Engineer: The target is an HTH arsR-type domain-containing protein, or one domain of it. The site is mostly helical, with some loop residues, and the binder is a nanobody.

Target: MVDLELDSRRAIYQQIADSPGVHFRALLDELDYAKGTIQYQLRWLADEGLVEVSNDGQYTRYYPAADFDDADQAVMNALRREYSRRVIAHLIADGPLSTTALSNRLGKSQSTVSWHLSNLAESNLVTKQRDGRRVVYEVSDADRVKYLYTVYQQSFTDRVVDRILGLWEGY

Starting binder: QVQLQESGGGLVQAGGSLRLSCAASGSVSNILRMGWYRQAPGKQREFVAISLSRYTVYAGSVKGRFTISRDNAKNTVYLQMNSLEPEDTAVYYCNVKLIRSDYWGQGTQVTVSA

Here is the predicted structure of the unmutated complex.
Amino acid sequence: MVDLELDSRRAIYQQIADSPGVHFRALLDELDYAKGTIQYQLRWLADEGLVEVSNDGQYTRYYPAADFDDADQAVMNALRREYSRRVIAHLIADGPLSTTALSNRLGKSQSTVSWHLSNLAESNLVTKQRDGRRVVYEVSDADRVKYLYTVYQQSFTDRVVDRILGLWEGY
Amino acid sequence: QVQLQESGGGLVQAGGSLRLSCAASGSVSNILRMGWYRQAPGKQREFVAISLSRYTVYAGSVKGRFTISRDNAKNTVYLQMNSLEPEDTAVYYCNVKLIRSDYWGQGTQVTVSA
């Protein structure tokens, strides 16, 4: 028996597989099914162990259960947040960097950047080091993070990060 | 169980072309993605091209030269490799992802001579 016989169930799972870490509102916006249908099928998929649910404090996010361990989910959860993604991109491209250097690159206050860096450090995605009088940050596993971003690049639709990482097509 | 049949590898001169194919058979309902990876001697396996349901992704080193395509009626994925360079020499592996399982081909050797 095929587990995904229903068109709606298959479409929802496929959207999650194409866009790991997608949240519920995004599924509603991208799929042409009623809210109750999407809620029911997500519960069915989770109960069957086909989808894992991850909470990043603000959103409930969905992953294909077999493909993403806890570390990969932490990476993708961070990449789904716009300014966390941009902090990560700058650190991969030009790191290690201080809070001040990131603040200048993002055009955000140092307190805002510090908040994102603290969350990333708590999830073990960045490490903090002293460089003389300054504290600098770098991505803990830059190769893995860049791999995950590159494979799912079109699901982020972030031309700024694509440019920073050298992944955009020329115009 | 899913069986993968890879073909199309071989020896080619630099600047030449090859087309790899990988046909999936058996319990192949609901294939979620198909792709190609490669491993050169002494190096880690690296991603080459992946076909997701709505888009394709290429490694930067092959973009513009390689094209992935799928024939869903045959559950077959292809890799058209043009403008081959000696650095493309590797064993190429087909990867097929279903909902609960992940299958790898046995690999096919591609050798590009200078």

Analyst: Numbering is sequential along each chain, not an antibody scheme. All structures and binding changes here are computed predictions, not observations. Each step is compared with the parent, the best design so far.

Engineer: Does L32V, in CDR1, make the nanobody bind better?

Analyst: Yes, predicted binding goes up, and this becomes the parent. Leu32 rests against target Tyr13, whereas valine only grazes target Tyr13, Gln14 and Ala17. Binder Arg100 gains contact with target Val2, but the local contacts don't explain the improvement.

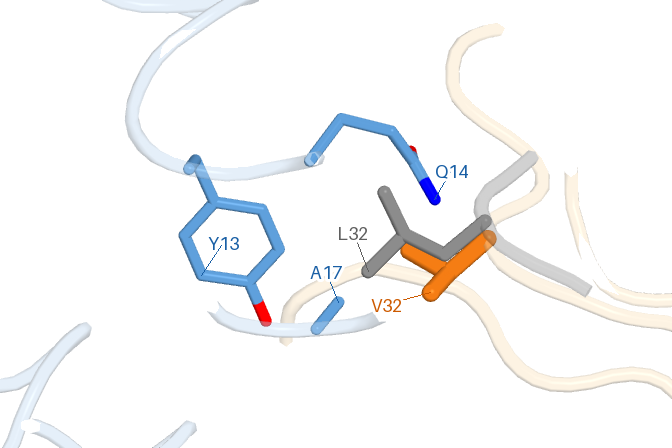
L32V beside target Tyr13, Gln14 and Ala17, with the old side chain gray, the new one orange and target residues blue. Only one of the repeated predictions is pictured each time, with dashes for its possible hydrogen bonds; the text counts only contacts that most of the models share.

Engineer: Should I expect L52P, in CDR2, to change binding?

Analyst: Yes, for the worse in the prediction, so leucine stays. Leu52 brushes target Asp18 and Val151, while proline reaches only Asp18, and binder Arg100 loses target Val2. Proline's constrained backbone may distort the loop.

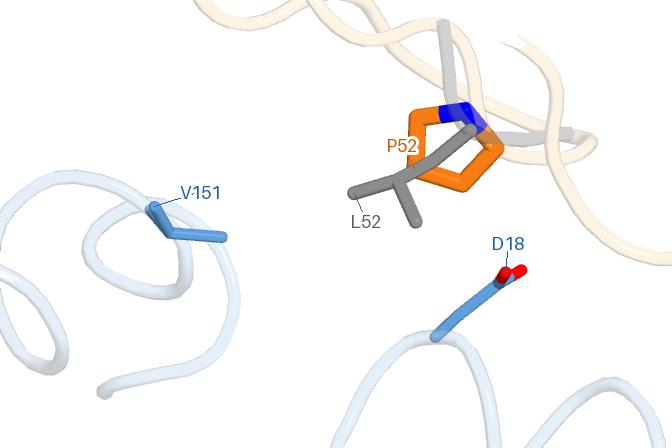
L52P near target Asp18 and Val151.

Engineer: Does Y55G make this a weaker binder?

Analyst: Yes, it is predicted weaker and is dropped. Tyr55 in CDR2 hydrogen-bonds to the backbone of target Asp18 and lies against target Gln154, which glycine hardly reaches. Contacts gained elsewhere apparently cannot replace the ring.

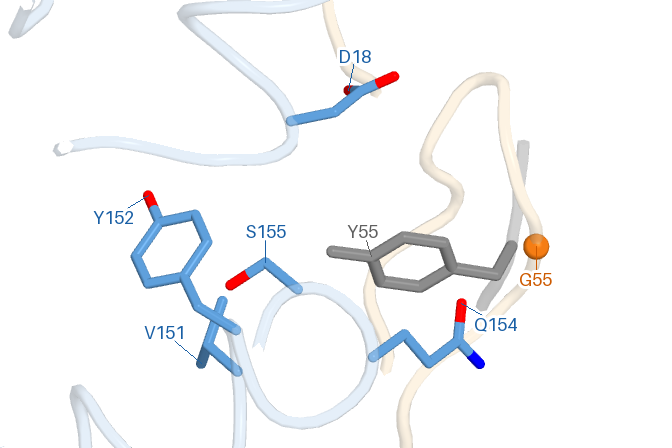
Y55G near target Asp18, Gln154 and Ser155.

Engineer: Is Y55W/R100K a downgrade from the parent?

Analyst: No, a predicted upgrade, and both replacements carry forward. Trp55 gives up the hydrogen bond but spreads its larger ring over target Asp18, Gln154 and Ser155. In CDR3, Lys100 keeps contact with target Val2 and Leu50 but loses arginine's bond to the target Glu48 backbone. Neither replacement can be credited alone.

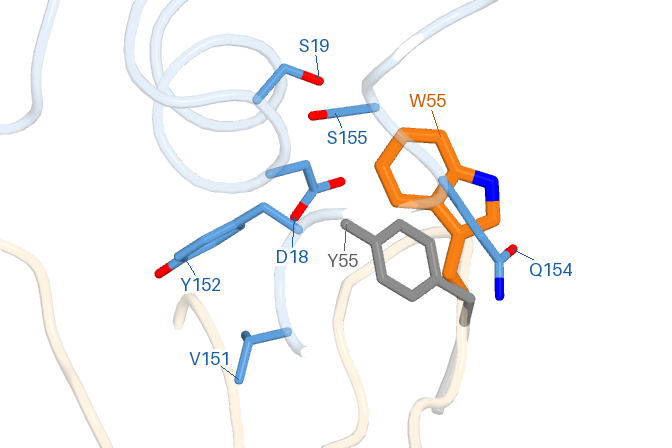
Y55W near target Asp18, Gln154 and Ser155.

Engineer: Is S53G worse at binding than the parent?

Analyst: Yes, far worse in the prediction, so serine stays. Ser53 sits against target Gln14, and its backbone hydrogen-bonds to target Asp18. With glycine, no reliable binding arrangement emerges, perhaps because CDR2 becomes too flexible.

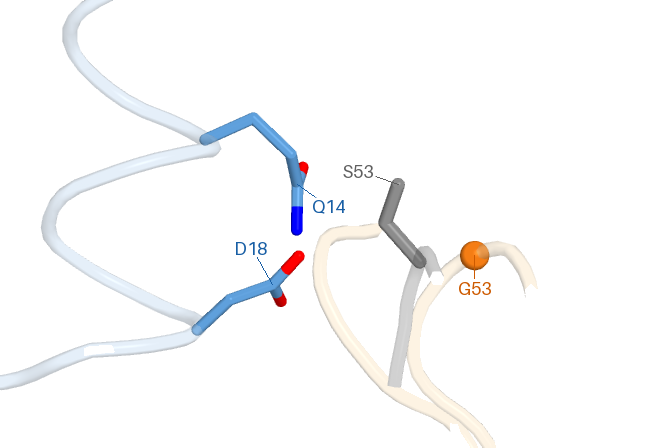
S53G laid onto the parent's pose, near target Gln14 and Asp18.

Engineer: Does N30D improve binding?

Analyst: No, predicted binding stays about the same, and the parent stands. Asn30 in CDR1 hydrogen-bonds to target Arg10 and the target Val2 backbone. Aspartate holds no lasting contact, suggesting those bonds add little.

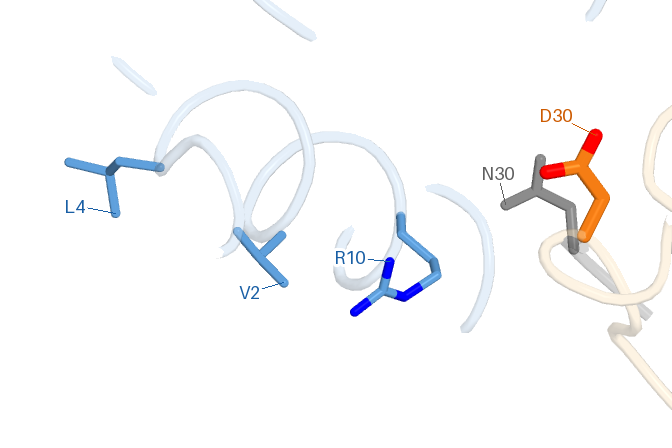
N30D near target Val2, Leu4 and Arg10.

Engineer: Would N30I leave binding intact, or change it?

Analyst: It changes predicted binding for the better and joins the parent. Isoleucine trades those hydrogen bonds for packing against target Leu4 and Arg10, so a nonpolar side chain may suit this patch. Among other shifts, the salt bridge to target Asp67 passes from binder Lys97 to Arg33, and binder Leu52 meets target Tyr152.

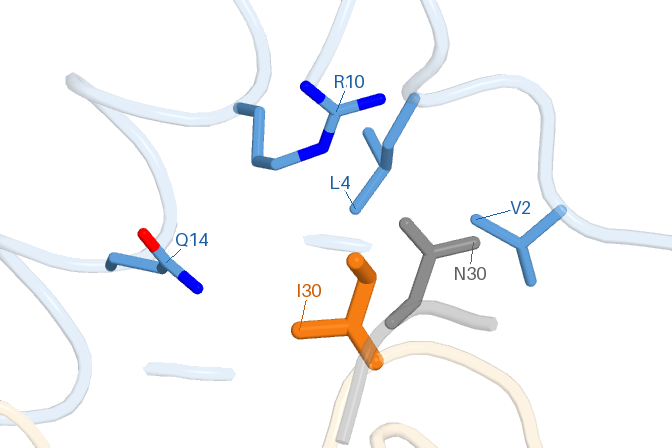
N30I near target Val2, Leu4, Arg10 and Gln14.

Engineer: Might Y58L weaken the binder?

Analyst: It is predicted to be equivalent and isn't kept. Tyr58 in CDR2 only skims target Thr150, and leucine makes no steady contact, so there is probably little to lose.

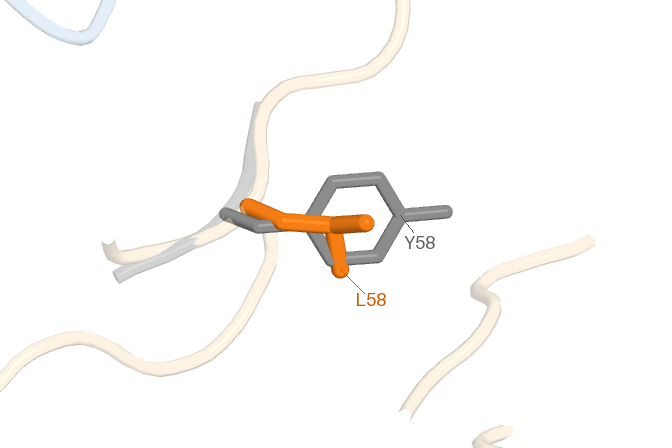
Y58L, with no target residue close enough to draw.

Engineer: Should I99N be considered a downgrade?

Analyst: Yes, a large predicted downgrade, so isoleucine stays. Ile99 in CDR3 nestles against target Val2, Leu4 and Tyr13, while asparagine merely grazes target Tyr13 and Leu50. A polar amide probably suits this hydrophobic patch poorly. Binder Arg33 also loses its salt bridge.

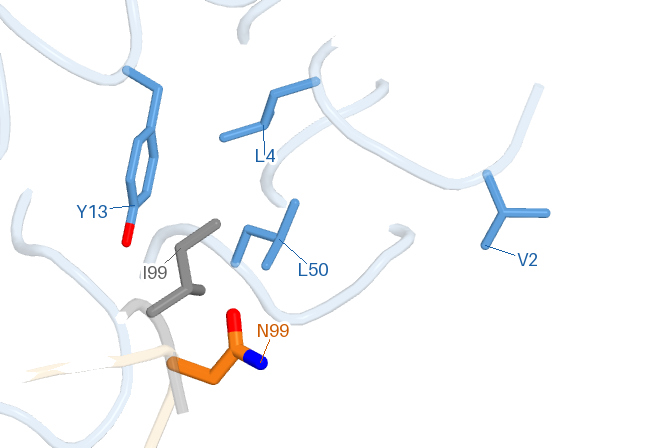
I99N near target Val2, Leu4, Tyr13 and Leu50.

Engineer: Does R33G bind less well than the parent?

Analyst: Yes, it is predicted to be far worse and is discarded. Arg33 in CDR1 pairs with target Asp67, and the glycine variant cannot be placed confidently on the target. Losing both charge and bulk may be responsible.

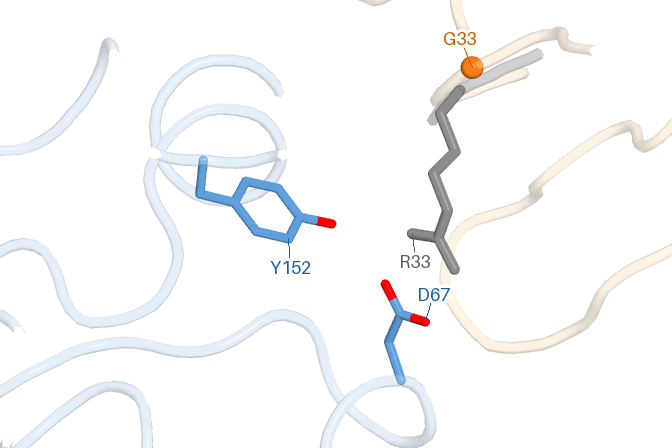
R33G laid onto the parent's pose, near target Asp67 and Tyr152.

Engineer: Does Y58S make it bind better?

Analyst: No, computed binding is about the same, and tyrosine stays. Like leucine, serine loses the faint touch on target Thr150, which suggests this position contributes little.

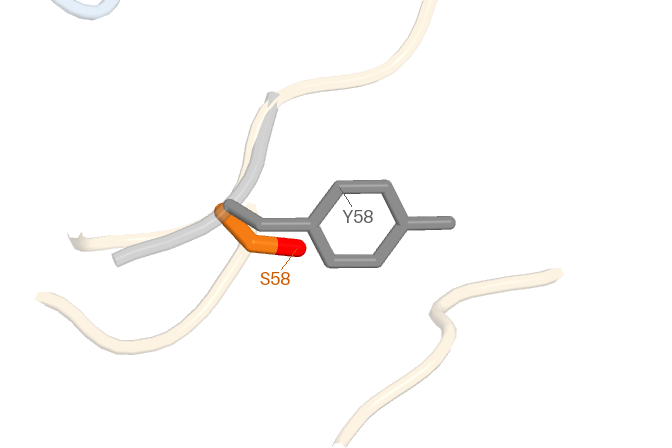
Y58S, with no target residue close enough to draw.

Engineer: On the present parent, does L52P leave binding intact?

Analyst: No, predicted binding becomes far worse, so leucine remains. Leu52 now leans on target Tyr152, and proline leaves no dependable pose. Lost packing may compound a backbone penalty.

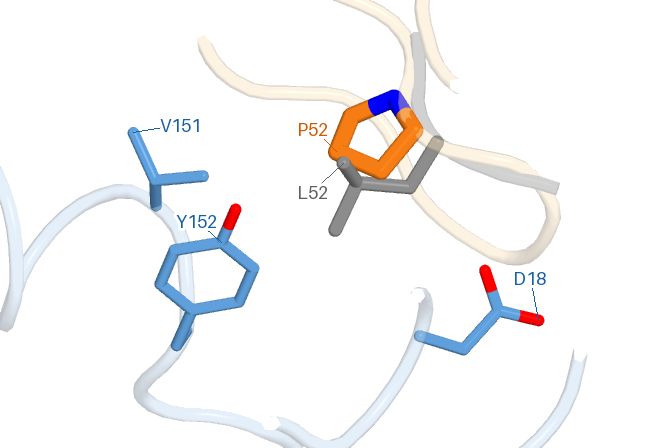
L52P near target Asp18, Val151 and Tyr152.

Engineer: Is the binder weaker with R54Q?

Analyst: Not weaker, just equivalent in the prediction, and arginine stays. Gln54 loses the salt bridge to target Glu30, keeps the contacts with target Gln15 and Asp18, and adds a hydrogen bond to the latter. Positive charge seems optional here.

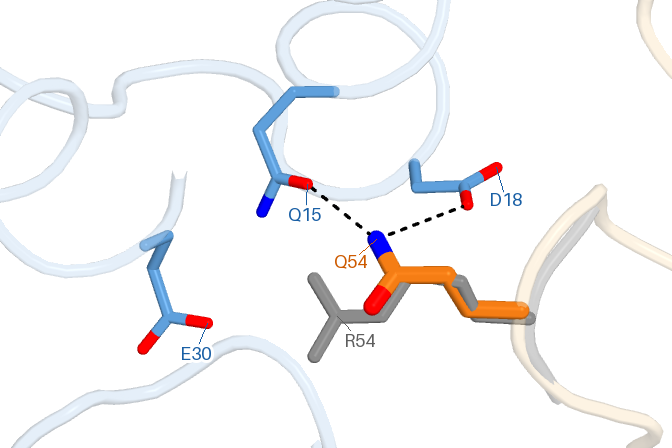
R54Q near target Gln15, Asp18 and Glu30.

Engineer: Does V32I/V57N count as a downgrade?

Analyst: No, a predicted upgrade, and it becomes the parent. Ile32 keeps target Tyr13 and adds Ala17. In CDR2, Asn57 retains valine's packing against target Thr150 and Val151, and hydrogen-bonds to their backbones and to target Gln153 and Gln154. An amide can both donate and accept such bonds, which plausibly helps, though neither replacement is tried alone.

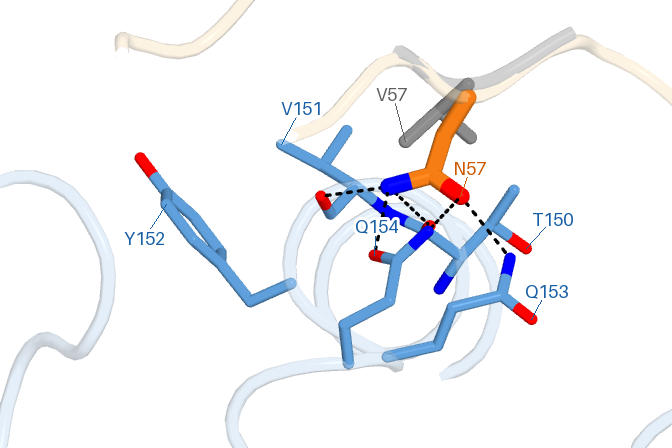
V57N near target Thr150, Val151, Gln153 and Gln154.

Engineer: Is I50Y/N57W worse than the parent?

Analyst: Yes, far worse as modelled, and both are dropped. Binder Ile50 touches target Val151 beside the hydrogen bonds of binder Asn57. With two large rings there, no convincing complex emerges. Crowding or lost bonds could explain it, and either replacement could be responsible.

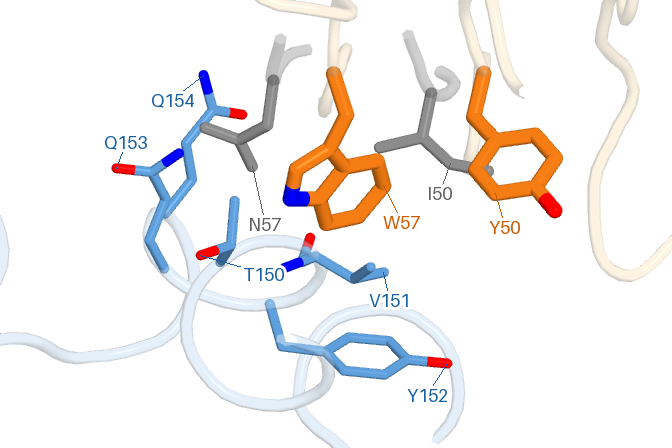
I50Y/N57W near target Thr150 through Gln154.

Engineer: Does S53L strengthen binding?

Analyst: No, predicted binding falls sharply, so serine stays. Leucine keeps the backbone bond to target Asp18 and meets target Gln14, but loses serine's side-chain bond to Asp18. Binder Asn57 also loses its bonds to target Thr150 and Gln154. Taken with glycine's result, this suggests the small hydroxyl matters.

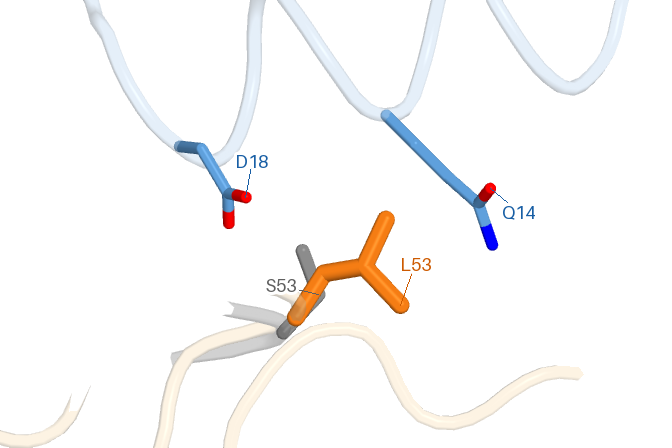
S53L near target Gln14 and Asp18.

Engineer: Should I expect I99V/K100R to change binding?

Analyst: It leaves predicted binding intact, and the parent stands. Val99 keeps target Tyr13 and adds Val2, while Arg100 swaps contact with target Leu50 for a bond to the target Glu48 backbone. Both preserve side-chain character, which may explain the tie.

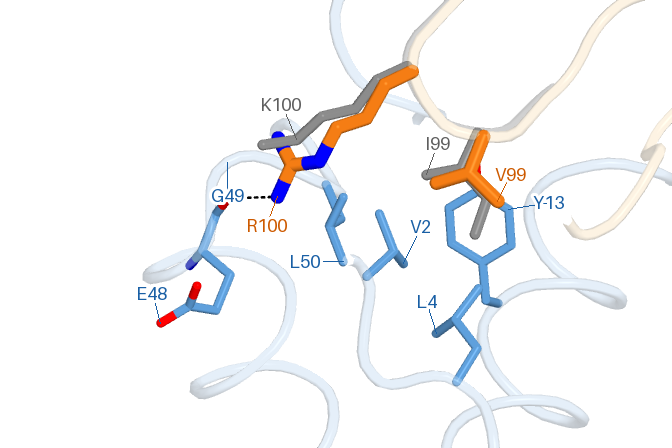
I99V/K100R near target Val2, Tyr13, Glu48 and Leu50.

Engineer: Would T56K make a weaker binder?

Analyst: No, an equivalent one by prediction, and threonine stays. The backbone of Thr56 hydrogen-bonds to target Gln154, whereas Lys56 only brushes that residue, so the bond seems dispensable.

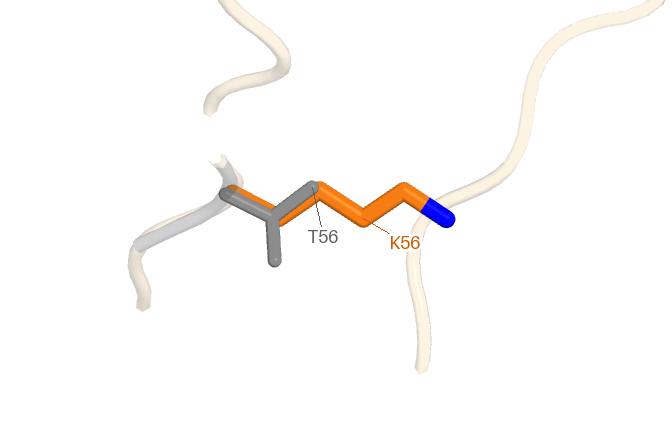
T56K, with no target residue close enough to draw.

Engineer: Which design is best overall?

Analyst: The one carrying N30I/L32I/Y55W/V57N/R100K. Its predicted binding is far better than the start's, and its interface is modelled with confidence.

Final binder: QVQLQESGGGLVQAGGSLRLSCAASGSVSIIIRMGWYRQAPGKQREFVAISLSRWTNYAGSVKGRFTISRDNAKNTVYLQMNSLEPEDTAVYYCNVKLIKSDYWGQGTQVTVSA

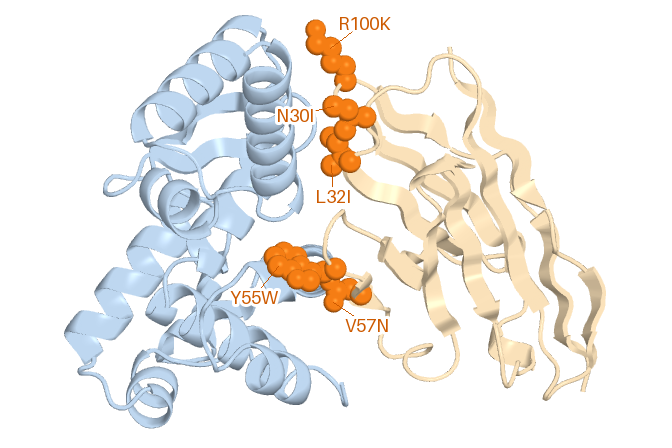
The whole final complex, with the target pale blue, the binder pale orange and side chains that differ from the start as orange spheres.

Engineer: What does this target want from a binder?

Analyst: The predictions favor nonpolar side chains at binder positions 30, 32 and 99, facing target Arg10, Tyr13 and Ala17. They also favor binder Arg33 opposite target Asp67, Leu52 against target Tyr152, and Ser53 bonded to target Asp18.

Binder position 55 appears to prefer a large aromatic ring, and 57 an amide reaching target Thr150 through Gln154, though Trp55 and Asn57, like Ile32, arrive in paired replacements. Binder framework residues Tyr37 and Phe47 cover target Tyr147 but are never varied. Binder positions 54, 56 and 58 tolerate the replacements tried.

The predictions argue against glycine at binder positions 33, 53 or 55, proline at 52, leucine at 53, asparagine at 99, and bulky rings at 50 and 57 together.